# A helical minibinder against a bacterial acetyltransferase

The starting design was a 72-residue, three-helix minibinder that rested its second and third helices against strands and loops of a bacterial acetyltransferase. All structures and outcomes here were computed rather than measured, with each mutation judged by how a structure prediction rated the interface.

Target, possibly one domain of the enzyme: MSDTGLNSIAITDHGWNNQVDIAASARLADGVRIDLFGNNNHLRIGENTIIQSGLVEIRNHNSSIKIGRDCALTGTFRCRASNTHIRIGDQTTSMMVHITLHEPGAIIIGQDCMLSGDIAMDVSDMHSILDKDTGKRLNPPQNIQIGDHVWLAQGVRVMKGACIGHDSAIGTRALVLGEIPPHSLAVGMPARVIKNNIIWDRKRLPGATEIDEEGG

Starting design: SEEESKAAMKEAKKMAKEIEEYFKANGGKSDEKFEEMLKEFYKFTEKYNSKLDQELISIQIEKILEAIDNKK

A model of the two together, with the target as the first chain:
Amino acid sequence: MSDTGLNSIAITDHGWNNQVDIAASARLADGVRIDLFGNNNHLRIGENTIIQSGLVEIRNHNSSIKIGRDCALTGTFRCRASNTHIRIGDQTTSMMVHITLHEPGAIIIGQDCMLSGDIAMDVSDMHSILDKDTGKRLNPPQNIQIGDHVWLAQGVRVMKGACIGHDSAIGTRALVLGEIPPHSLAVGMPARVIKNNIIWDRKRLPGATEIDEEGG
Amino acid sequence: SEEESKAAMKEAKKMAKEIEEYFKANGGKSDEKFEEMLKEFYKFTEKYNSKLDQELISIQIEKILEAIDNKK
């Protein structure tokens, strides 16, 4: 195991039986680190994907981080517990996201999602809440599912158990605790749907005009 | 009990297999039914978290992910 020279990609594998499948056409910018500390893990980074800045870390065992093709990503992607999985579909982009799994589970993000900055996700509350009478844990980890073509605006928090349907948009600093249907605009803390039957576009389209009003 | 854990694990494996098969039969496309099936699998694994072997569930999740990633 060794790091390469100055300004080169550093891939550090301290475990064994780890599979690292990084497409030849993928690009990891200077300073991006990939650290594998556990065993039996799988890292995949697809063709033409660019990781502009950040950290990819698998701290424990039997875990995977799988990033599709044609992505452009900035952020931290950390599987901290064993049996943890991150999947990011093709053509998804992010400015700055922090995706962490502190307990067994999965965060599955679809294709062509637009993730802005200061976004955080975890499947875990990291600590236990117990029923006082029975002693049973009330807050086990819950997976996160984000469909295709979802827009997460600046500062969104996606909490354990969130399920965001395809083609939905989540407003600035919203806190998503549960289910957001497809084609929905949701905002607030906690996030609530304020419009349905929407679509969104990466392009900054012209504002409303007499002509555009007919099309809208 | 061990019997309850085995039953829960059997159901989890069945649900995961159904998701894989649906995705493949649906031409490798995610749609509302796929999203609902995955959501129900997650609800089940939360409800029975203490009875499920997390390593075996992780294997099922990875099988689902491989199906998704192999669509072309």

Helix 2 followed the target from P140 to Q145 and also reached its H166 and E179. Helix 3 laid I61 and L65 over the target's H85, A106 and I108, while its acidic E62, E66 and D69 faced a basic target patch of R44, K66 and R87. Each trial mutated the baseline, meaning the best design up to that point.

## Helix 2 and the charged edges

Trial 1 made E46N in helix 2, where the glutamate had leaned against the target's Q142 and hydrogen-bonded to it. The mutation was predicted to boost binding and was carried forward. N46 stayed against Q142 but bonded to the backbone of target N143. A shorter, neutral amide probably suited this spot because, unlike a carboxylate, it can donate hydrogen bonds as well as accept them.

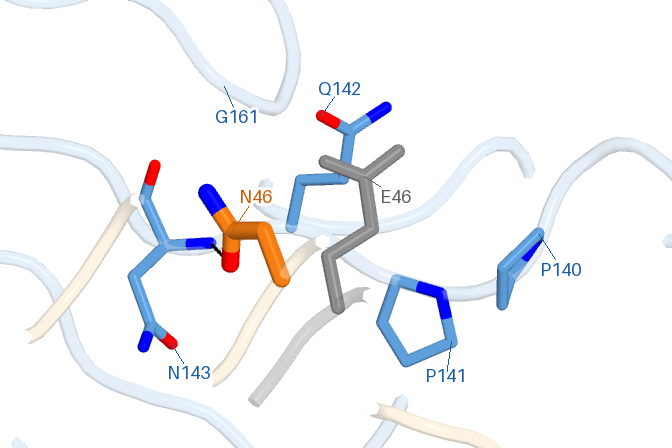
E46N beside target Q142 and N143, with the old side chain gray, the new one orange and target residues blue. The close-ups each come from a single predicted structure, whose polar contacts are dashed; a bond that most other predictions lack is treated as absent in the text.

Trial 2 combined K39M and E66Q. The binder's K39 had touched target C163 and formed a salt bridge with E179, while E66 had paired with target K66. The variant scored below the baseline and was dropped. M39 still reached C163, but both salt bridges disappeared. Lost charge pairing was the likely cause, though this trial could not apportion it between the sites.

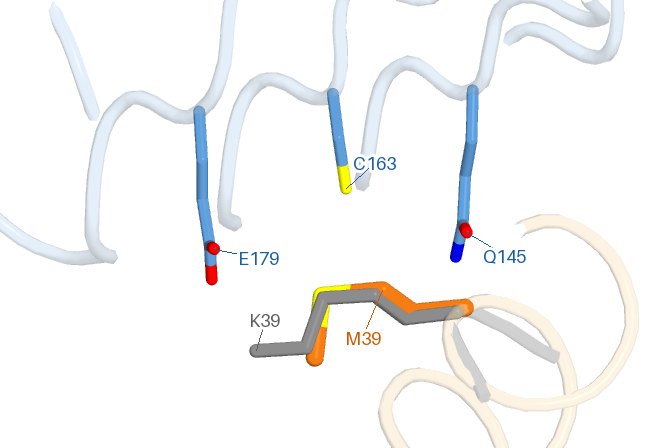
K39M near target Q145, C163 and E179.

Trial 3 made K72R at the binder's C-terminus, where the lysine had no lasting partner on the target. Predicted binding was essentially unchanged, and the baseline stood. R72 only grazed target R44, as might be expected of a mobile terminal residue near a like charge.

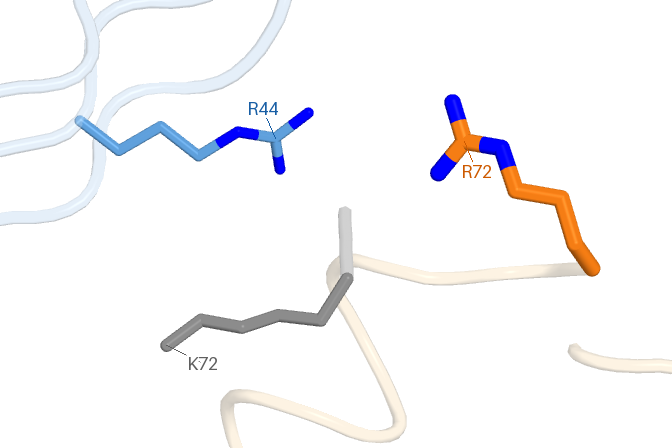
K72R near target R44, with the old binder overlaid on the new pose.

Trial 4 paired E35T with Q54L. E35 had hydrogen-bonded to target Q145 and D148 and rested against H166, and Q54 had touched target P104. The result was a predicted loss, so neither was kept. L54 retained the P104 contact, whereas T35 merely brushed target Q145 and C163, and the binder's L38 and K39 lost contacts too. Threonine, short and a poor helix former, may have loosened this stretch, although a cost from Q54L could not be excluded.

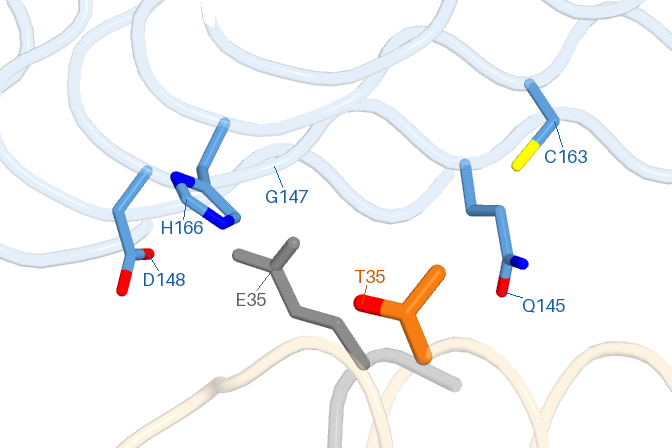
E35T among target Q145, D148, C163 and H166.

Trial 5 introduced L38P and Y42F. Both old residues had lain against target I108 and Q145, with Y42 also touching N143. The pair scored above the baseline and replaced it. F42 kept the tyrosine's partners, added target A106 and bonded through its backbone to N143, while P38 hardly reached Q145. Phenylalanine may have fitted the nonpolar surface better, or proline, which usually disrupts helices, may have adjusted how helix 2 sat. Neither mutation was tested alone.

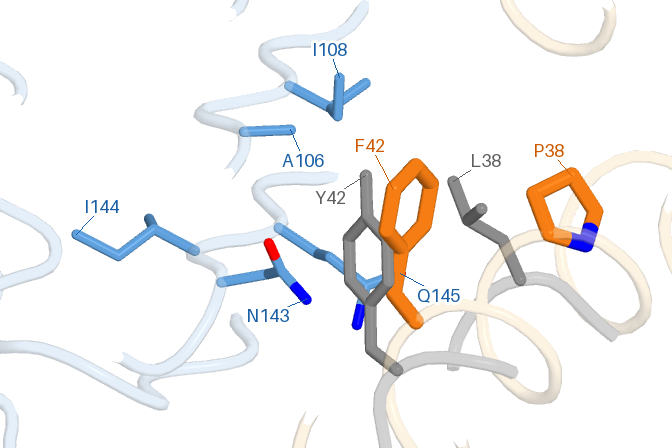
Y42F and L38P facing target A106, I108, N143 and Q145.

## Helix 3 and the target's proline loop

Trial 6 made I68L near the end of helix 3, where the isoleucine had only skimmed target R87. It scored level with the baseline and was not retained. L68 settled more fully against R87, but other contacts came and went, perhaps cancelling any benefit.

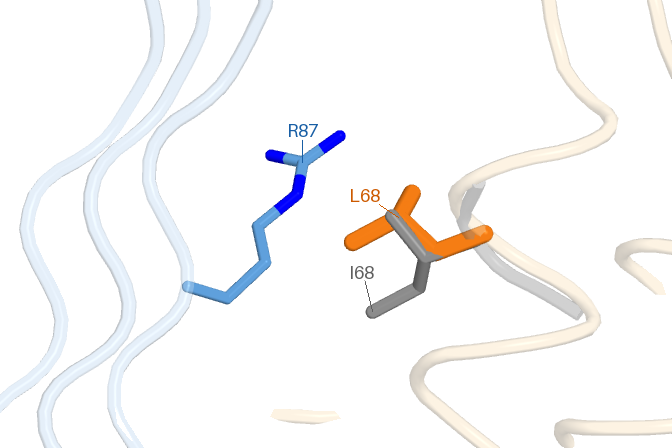
I68L beside target R87.

Trial 7 combined S58L and I68W. S58 had sat against target N83 and hydrogen-bonded to H85 and the backbone of N62, while I68 had its glancing contact with R87. A large predicted loss followed, and the variant was discarded. L58 touched N83 but made neither bond, W68 found no consistent partner, and the binder shifted on the target. Leucine probably fitted poorly in a snug polar site, though the bulky tryptophan may have contributed.

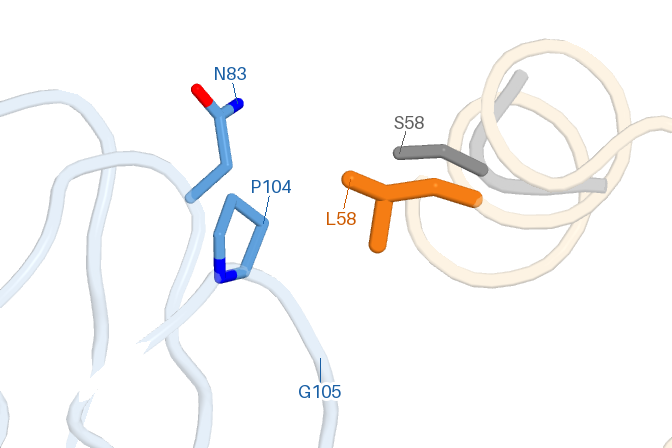
S58L near target N83, P104 and G105, with the old binder overlaid on the new pose.

Trial 8 made N49L in helix 2, where the asparagine had rested on target P140 and P141. This was predicted to diminish binding, so N49 stayed. L49 touched only P141, and farther away the binder's E62 lost contact with target S64 and H85. Covering both prolines seemed to matter more than offering them a greasier side chain.

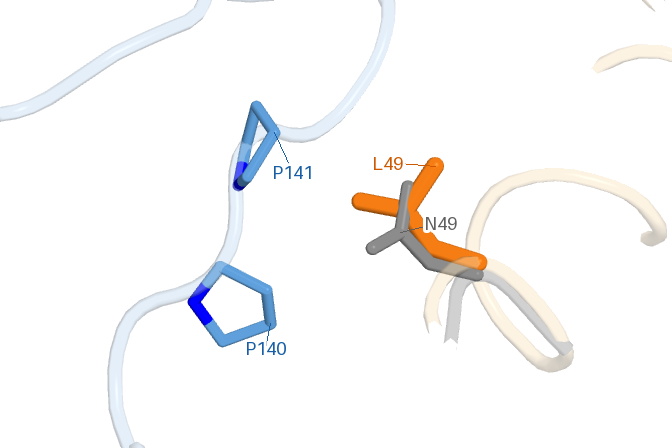
N49L beside target P140 and P141.

## The rim and the middle of the interface

Trial 9 joined E35F with E62D. In this baseline E35 had touched target H166, and E62 had engaged target S64, K66 and H85. Predicted binding barely moved, and neither mutation was adopted. F35 spread across target Q145, G147, C163 and G165, while the shorter D62 kept only the salt bridge to K66. A gain at one site may have offset a loss at the other, or both may have mattered little.

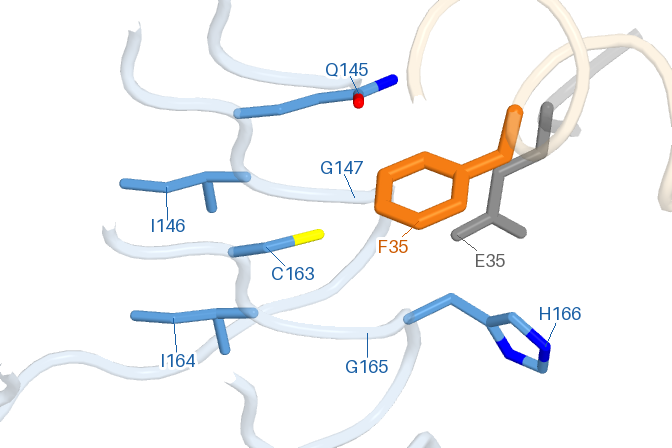
E35F among target Q145, G147, C163, G165 and H166.

Trial 10 made A8L in helix 1, at a position that had not engaged the target. The variant scored about the same as the baseline and was set aside. L8 also stayed clear of the target, which probably explained the indifference despite some reshuffled contacts elsewhere.

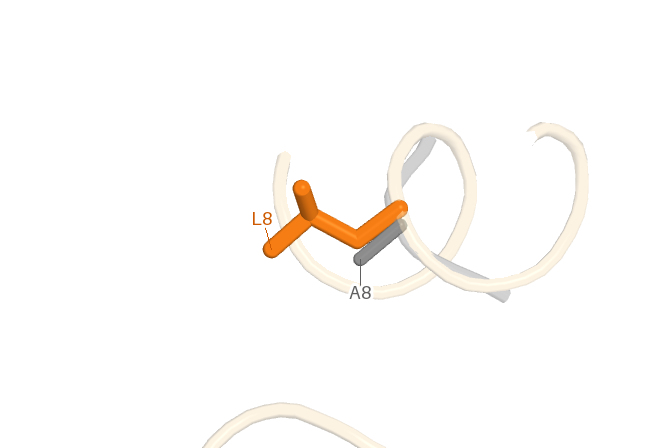
A8L, with no target residue near enough to draw.

Trial 11 brought together K43R, N46S and I61W. K43 had formed a salt bridge with target E179, N46 had engaged target Q142 and N143, and I61 had lain against target H85. The variant scored far below the baseline and was rejected. Yet R43 and S46 preserved the old interactions, and W61 added target A106, so the contacts did not explain the result. Crowding by tryptophan was one possibility, but no mutation was isolated.

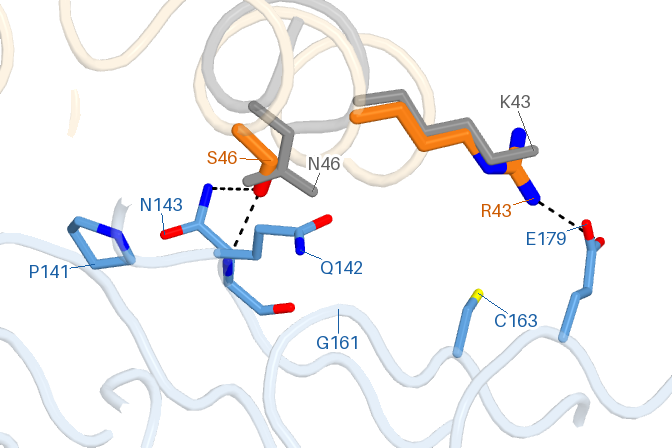
N46S and K43R near target Q142, N143 and E179.

Trial 12 tested N49H at the asparagine lying over target P140 and P141. There was no appreciable predicted change, and the baseline remained. H49 touched both prolines, as leucine had not, supporting the idea that a flat, polar group spanning the pair suited this loop.

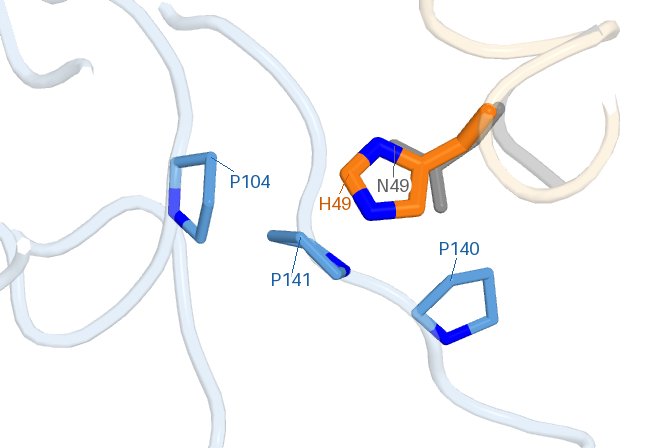
N49H near target P104, P140 and P141.

Trial 13 combined F42Y and Q54Y. F42 had covered target A106, I108, N143 and Q145, and Q54 had touched target P104. Together the mutations were predicted to diminish binding and were left behind. Y42 lost A106, while Y54 kept P104 and added target N83. The restored hydroxyl at position 42 may have been unwelcome on a nonpolar surface. However, both trials that replaced Q54 lost ground, so that position could also have been responsible.

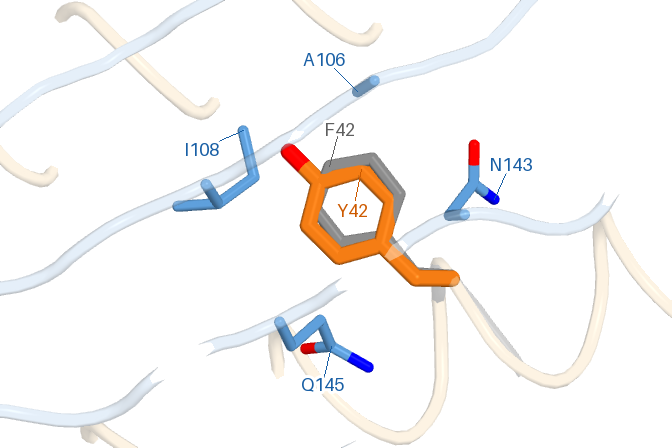
F42Y facing target A106, I108, N143 and Q145.

Trial 14 made S58N alone, replacing the serine that had bonded to target N62 and H85. The outcome was a predicted loss, and serine was retained. N58 kept those bonds and added another to target N83, but the binder's F42, N49 and Q54 each gave up an interaction. Alongside the leucine variant, this suggested limited room, with even a polar replacement disturbing the fit elsewhere when it was larger.

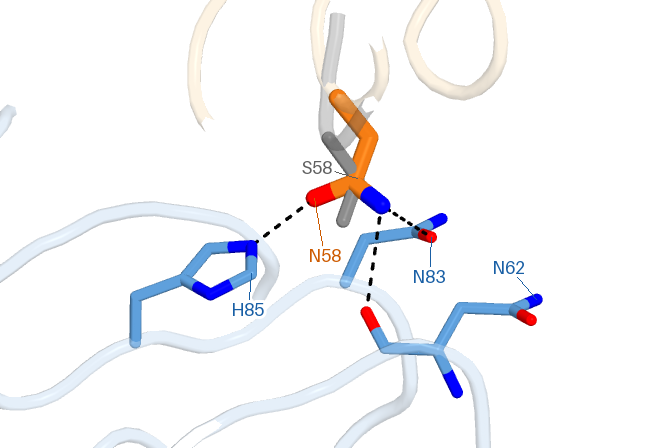
S58N among target N62, N83 and H85.

## The basic patch and the surface around target I108

Trial 15 made E66H in helix 3, where the glutamate had formed salt bridges with target R44 and K66. It scored on a par with the baseline and was not kept. H66 had no persistent target partner, so those bridges appeared dispensable, perhaps because water competes well for exposed charges. This also pointed to K39M as the likelier source of the loss in trial 2.

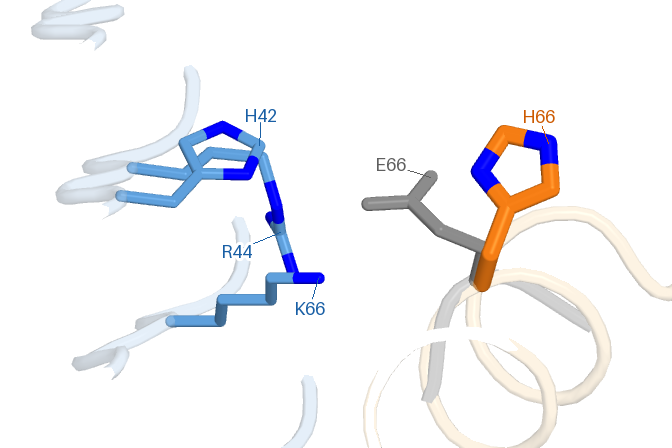
E66H near target H42, R44 and K66.

Trial 16 combined F23L, P38L and I68L. F23 in helix 1 had stayed off the target, P38 had grazed target Q145, and I68 had brushed target R87. The combination gave a predicted gain and became the baseline. L23 remained outside the interface, L38 again lay against target I108 and Q145, and L68 rested on R87. The binder's S30 and E32 also picked up target D148 and H166, respectively, although F42 left A106. Because I68L alone had been neutral, restoring a helix-friendly leucine at position 38 was a plausible explanation, but an effect of F23L or of the combination remained possible.

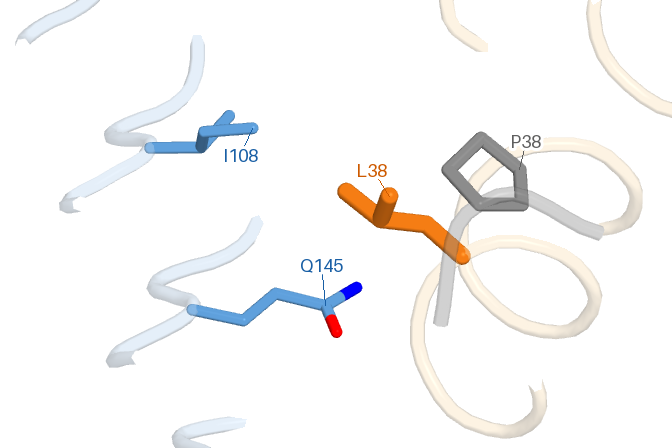
P38L beside target I108 and Q145.

## The interface as a whole

The design from trial 16 was the best overall, scoring far above the start with a confidently predicted interface. It carried F23L, Y42F, E46N and I68L, with position 38 back at its original leucine.

Final design: SEEESKAAMKEAKKMAKEIEEYLKANGGKSDEKFEEMLKEFFKFTNKYNSKLDQELISIQIEKILEALDNKK

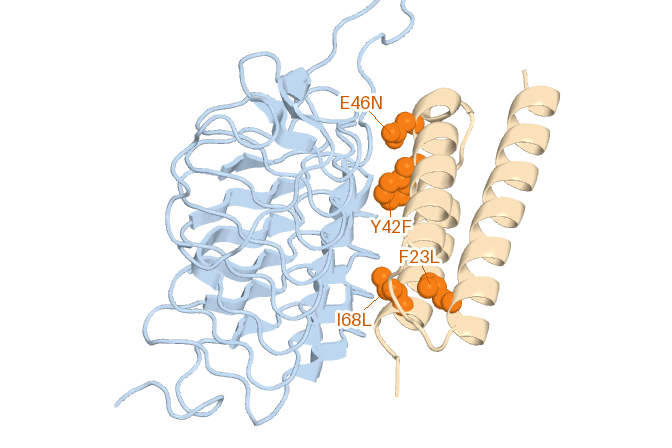
The final complex, with the target pale blue, the binder pale orange and side chains that differ from the start as orange spheres.

On helix 2, the predictions favored asparagine at position 46 for bonding to target N143, the only gain traced to a single mutation. They also favored a polar side chain at 49 that spanned target P140 and P141. Less directly, they supported leucine at 38 and phenylalanine at 42 against target I108 and Q145, and a positive charge at 39 facing target E179.

On helix 3, they favored a small hydrogen-bonding serine at 58. The best design also kept aliphatic residues at 61 and 65 and acids facing the basic patch, although the acid at 66 was replaceable. The changes to avoid were larger residues at 58, leucine at 49 and, more tentatively, tryptophan at 61 or 68, threonine at 35 and hydrophobic replacements for Q54.